User: The target is a helix-turn-helix transcriptional regulator from Clostridia. How does the starting nanobody sit on it?

Target: MYFYRIKELRKIRSLTQDEIATYLNISQNTYSNYENDVRKIPLPILIKLSRFYHVNLEYLLGLTDYSEPLPPE

Nanobody: QVQLQESGGGLVQAGGSLRLSCAASGNISSYFKLGWYRQAPGKEREFVASIIGGDTLAYADSVKGRFTISRDNAKNTVYLQMNSLKPEDTAVYYCAVGVGNRGNPLAVDEYWGQGTQVTVSS

Expert: With each chain numbered sequentially, nanobody Lys33 and Ser50 bond to target Glu19, while Phe32 and Ile52 cover target Leu15 and Phe52. CDR3 makes backbone hydrogen bonds to target Ile12 and Arg13. All structures here are modeled, so every binding effect is a prediction.

User: What do I52F and G100Y do in the first trial?

Expert: In CDR2, Ile52 touches target Leu15, Glu19 and Phe52; CDR3's Gly100 has no steady partner. The pair is predicted to boost binding and carries forward. The new ring at 52 also reaches target Tyr23, which may help, though neither change is tested alone.

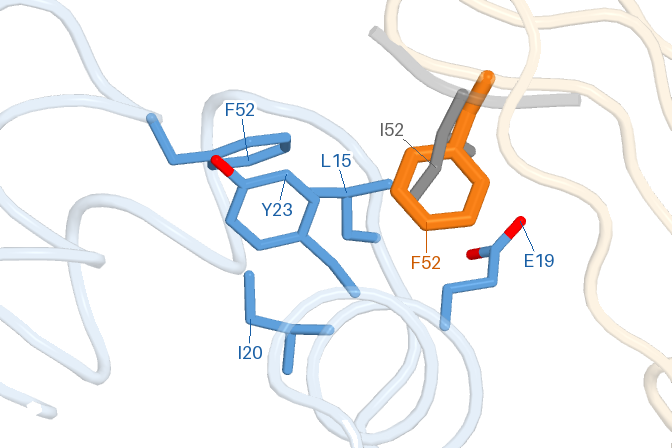
I52F, old side chain gray and new orange, with target Leu15, Glu19, Ile20, Tyr23 and Phe52 in blue. These views use one predicted model apiece and draw its polar contacts as dashes; the text goes by what most predictions agree on, which may be fewer bonds.

User: Building on that, Y31F and L57I?

Expert: CDR1's Tyr31 lacks lasting contacts, and CDR2's Leu57 grazes target Thr22. Predicted binding is essentially unchanged, so neither stays. Both replacements remain peripheral, which probably explains it.

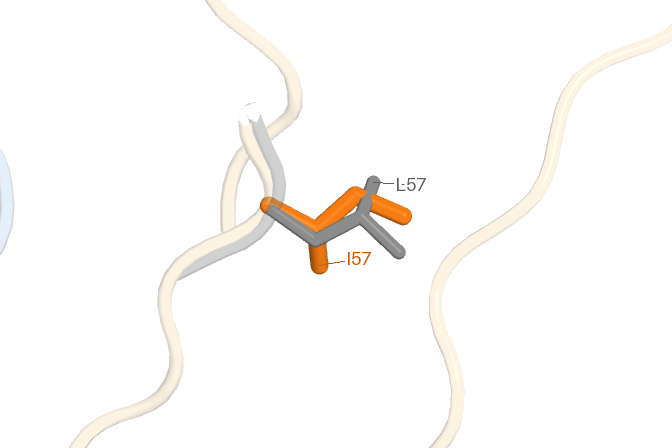
L57I, with no target residue close enough to draw.

User: T56W and L106V?

Expert: CDR2's Thr56 brushes target Thr22 and Tyr23; CDR3's Leu106 rests against target Leu9 and Tyr59. These changes are predicted to destabilize the complex greatly. No reliable pose emerges; tryptophan may be too bulky, or valine too short.

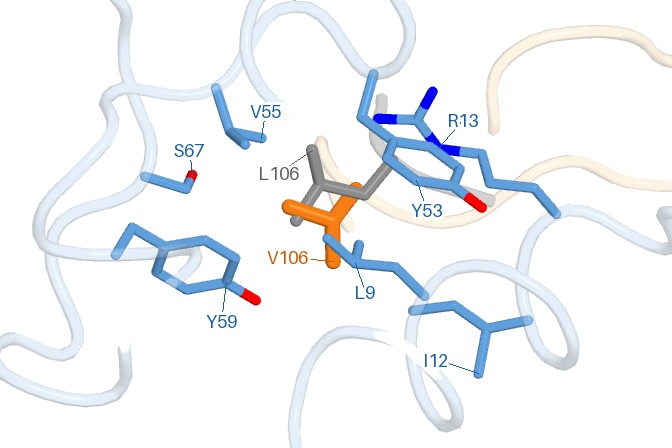
L106V amid target Leu9, Val55 and Tyr59.

User: What about F32S with K33L, in CDR1?

Expert: Phe32 contacts target Arg13, Leu15 and Phe52; Lys33 bonds to target Glu19 and the Ser14 backbone. The pair is predicted to diminish binding sharply. Placement becomes uncertain, plausibly because both ring and positive charge disappear.

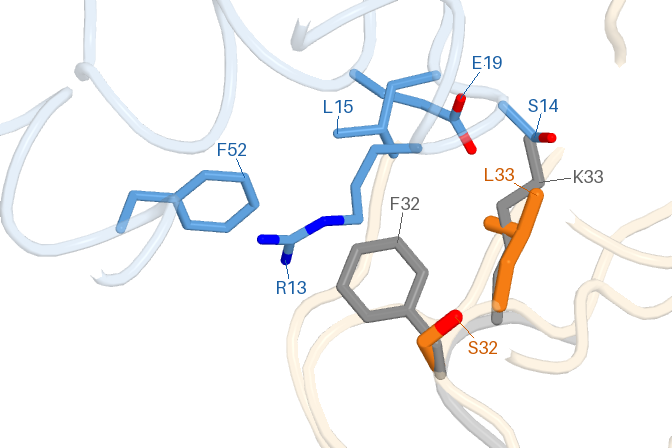
F32S and K33L, overlaid on the earlier pose, near target Arg13, Leu15 and Glu19.

User: Y31F with G98A?

Expert: Neither Tyr31 nor CDR3's Gly98 steadily touches the target. This trial is predicted to stabilize the complex, giving the best design so far. Neither replacement makes steady contact, but nanobody Glu110 gains a hydrogen bond to target Ser14. Alanine might stiffen the loop, though its effect is not isolated.

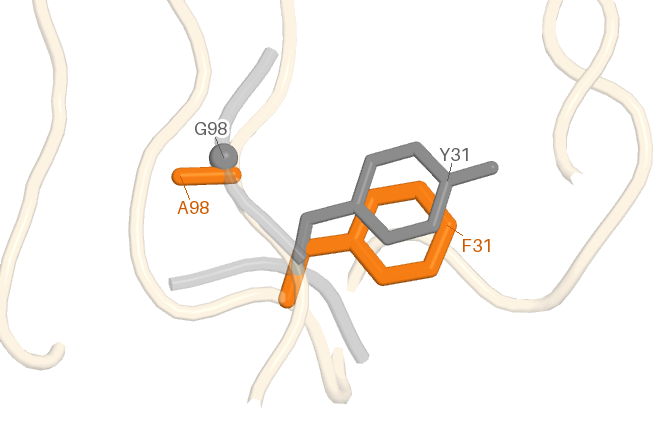
Y31F and G98A, with no target residue in drawing range.

User: P105E and V108S, in CDR3?

Expert: Pro105 skims target Arg13; Val108 lies against it and pairs backbones with target Ile12. The changes are predicted to diminish binding. Ser108 adds hydrogen bonds, but nanobody Glu110 loses its own, and Glu105 nears target Glu68, suggesting charge repulsion.

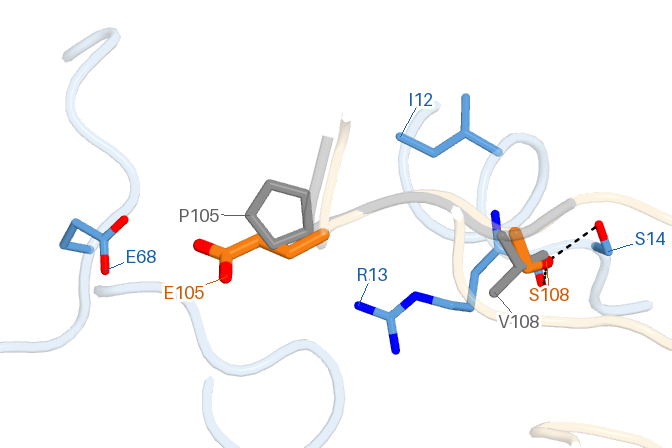
P105E and V108S beside target Ile12, Arg13, Ser14 and Glu68.

User: T56V and Y100G?

Expert: Thr56 leans on target Tyr23, and Tyr100 brushes target Arg13. This combination is predicted to destabilize the complex severely. Without a dependable pose the cause is unclear, though glycine may loosen CDR3.

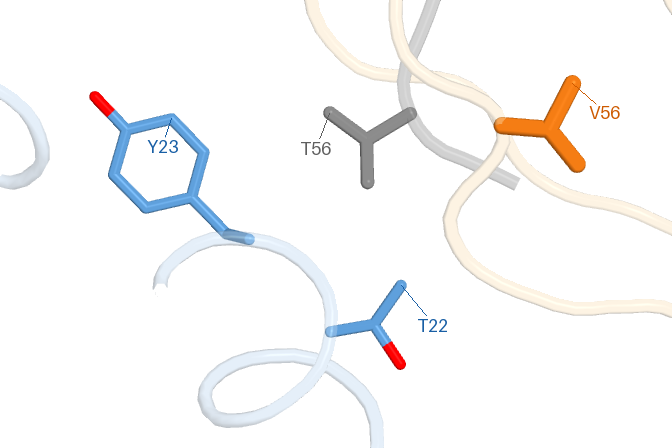
T56V near target Thr22 and Tyr23.

User: How about L106I with V108A?

Expert: Leu106 now nestles against target Leu9, Val55 and Tyr59, and Val108 against target Arg13. The pair is predicted to diminish binding greatly. Backbone bonds survive, but Ile106 misses target Leu9, so leucine's shape may matter.

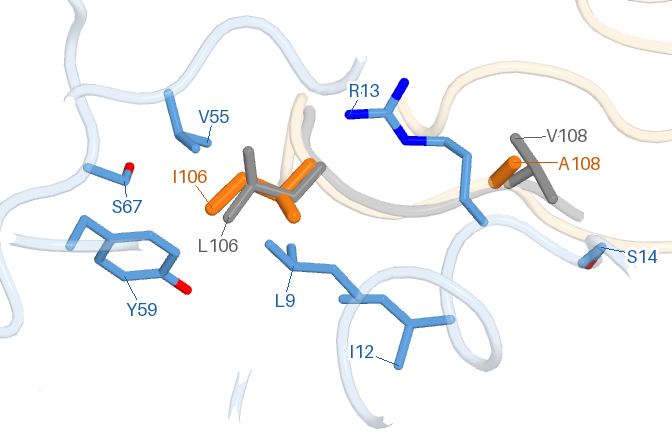
L106I and V108A with target Leu9, Arg13, Val55 and Tyr59.

User: A58G and P105M?

Expert: CDR2's Ala58 meets target Glu19 and Thr22; Pro105 grazes target Arg13. Together the changes are predicted to destabilize the complex markedly. Met105 adds little, Gly58 scarcely reaches target Thr22, and nanobody Leu106 loses target Leu9 and Val55, suggesting looser packing.

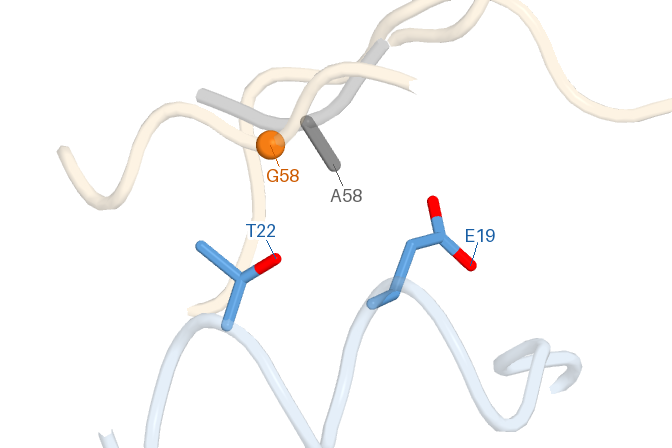
A58G facing target Glu19 and Thr22.

User: F52Y and L106E?

Expert: Nanobody Phe52 touches target Leu15, Glu19, Tyr23 and Phe52; Leu106 covers the target's Leu9 patch. This trial is predicted to diminish binding steeply. The pose is unresolved; burying a charge or hydroxyl against nonpolar residues is probably costly.

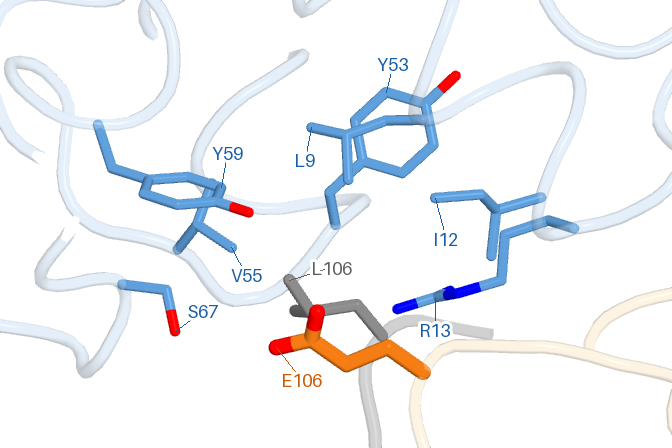
L106E among target Leu9, Val55 and Tyr59.

User: And F52L with A107W?

Expert: Nanobody Phe52 has those same partners, and CDR3's Ala107 touches target Ile12. The changes are predicted to destabilize the complex substantially. Trp107 keeps that contact, but Leu52 misses target Tyr23 and Leu106 loses target Leu9 and Val55; either loss could contribute.

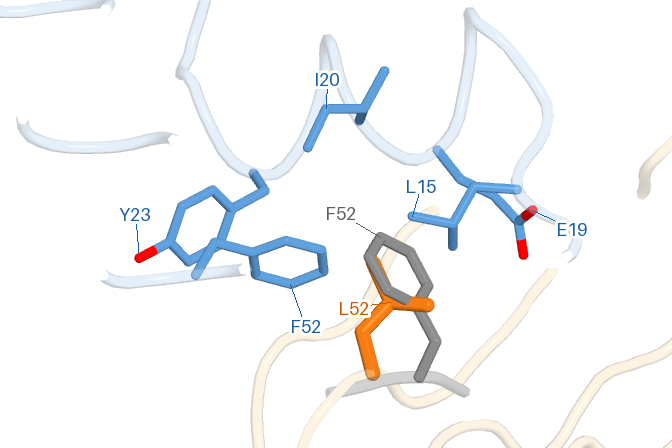
F52L beside target Leu15, Glu19, Tyr23 and Phe52.

User: K33M and T56F?

Expert: Lys33 forms a salt bridge with target Glu19; Thr56 contacts target Tyr23. The pair is predicted to diminish binding heavily. No trustworthy arrangement appears; methionine cannot make the bridge, and phenylalanine may crowd the edge.

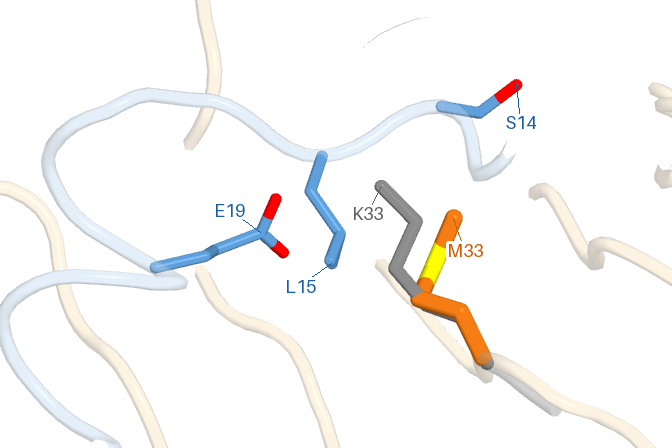
K33M, superimposed on the earlier pose, with target Ser14, Leu15 and Glu19.

User: What happens with F32Y and S50W?

Expert: Phe32 lies against target Arg13, Leu15 and Phe52; CDR2's Ser50 hydrogen-bonds to target Glu19. These changes are predicted to destabilize the complex greatly. The geometry is uncertain, but tryptophan may not fit serine's space.

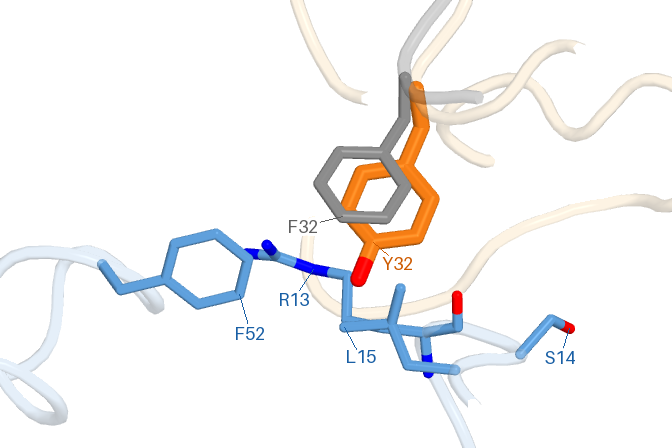
F32Y, placed on the earlier pose, near target Arg13, Leu15 and Phe52.

User: L106I with A107L?

Expert: Leu106 contacts target Leu9, Val55 and Tyr59, and Ala107 target Ile12. This trial is predicted to diminish binding. Leu107 retains its partner, but Ile106 trades target Leu9 and Val55 for Ser67, and nanobody Val108 loses its backbone bond, suggesting a displaced loop.

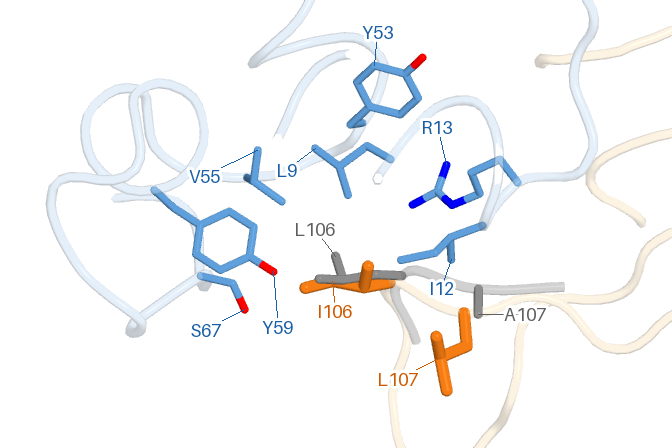
L106I and A107L with target Leu9, Ile12, Val55, Tyr59 and Ser67.

User: K33Q and A107W?

Expert: Lys33 bonds to target Ser14 and Glu19; Ala107 meets target Ile12. The combination is predicted to destabilize the complex severely. It has no convincing pose, perhaps through lost charge, added bulk or both.

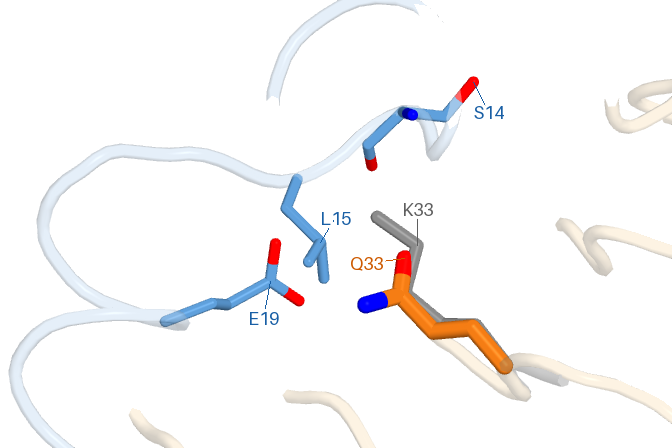
K33Q, overlaid on the earlier pose, beside target Ser14, Leu15 and Glu19.

User: F32Q and A107M?

Expert: Phe32 spans target Arg13, Leu15 and Phe52, while Ala107 touches target Ile12. The changes are predicted to diminish binding sharply. Met107 keeps its contact; Gln32 bonds to the target's Arg13 backbone but leaves Leu15 and Phe52, probably a poor exchange.

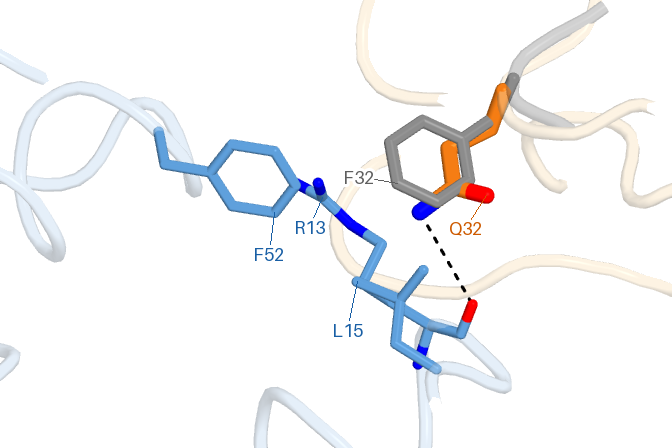
F32Q against target Arg13, Leu15 and Phe52.

User: G53L with N104D?

Expert: CDR2's Gly53 lightly touches target Phe52, as CDR3's Asn104 does target Ile12. This pair is predicted to destabilize the complex greatly. Asp104 has no steady partner; Leu53 reaches target Tyr23 and Phe52, apparently displacing nanobody Thr56 and Phe32 from them.

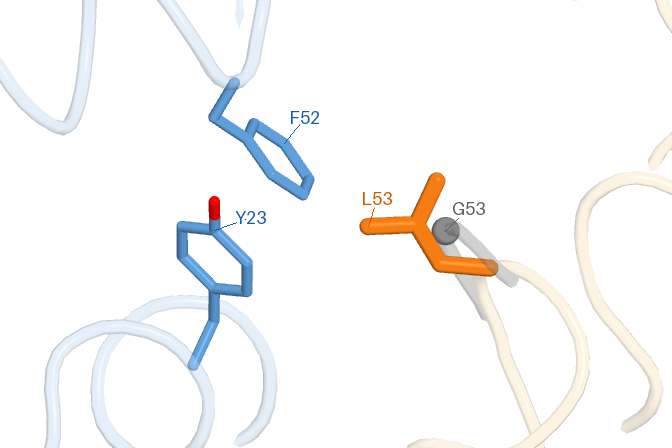
G53L next to target Tyr23 and Phe52.

User: A58V and P105F?

Expert: Ala58 sits against target Glu19 and Thr22; Pro105 skims target Arg13. The changes are predicted to boost binding and are kept. Their partners stay the same, so contacts do not explain the gain, though valine may fill the space better.

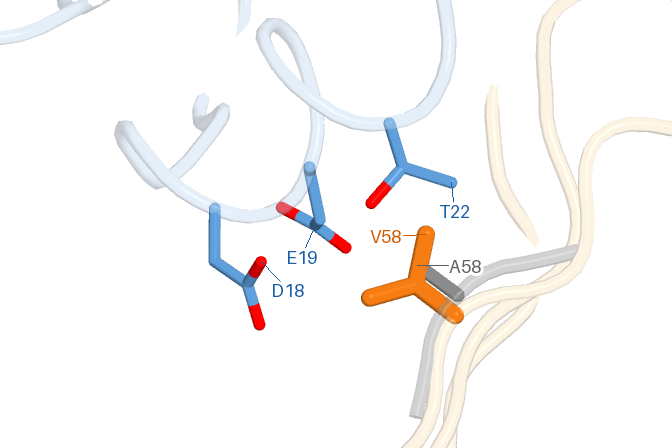
A58V with target Asp18, Glu19 and Thr22.

User: Which design is best overall?

Expert: The one combining Y31F, I52F, A58V, G98A, G100Y and P105F. It has a confidently modeled interface, and together these changes are predicted to boost binding greatly over the start.

Its sequence: QVQLQESGGGLVQAGGSLRLSCAASGNISSFFKLGWYRQAPGKEREFVASIFGGDTLVYADSVKGRFTISRDNAKNTVYLQMNSLKPEDTAVYYCAVAVYNRGNFLAVDEYWGQGTQVTVSS

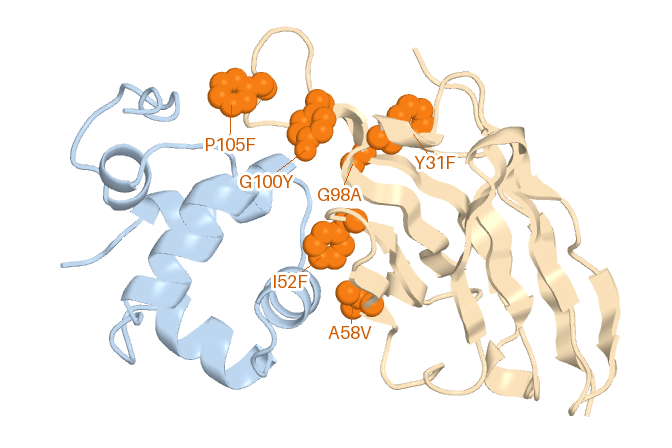
The final complex, target pale blue and nanobody pale orange, with changed side chains as orange spheres.

User: What does this target want from a binder?

Expert: The predictions favor positive Lys33 and small, polar Ser50 facing target Glu19, with compact, nonpolar Val58 nearby. They favor phenylalanines at nanobody positions 32 and 52 over target Leu15 and Phe52. In CDR3, they favor Leu106 against target Leu9 and Tyr59, with backbone bonds from 106 and 108 to target Arg13 and Ile12.

They disfavor removing the charge at nanobody position 33, acidic residues at 104 to 106, branching near the backbone at 106, and bulk at 50, 53, 56 or 107. Because the changes come in pairs, each single-position preference remains an inference.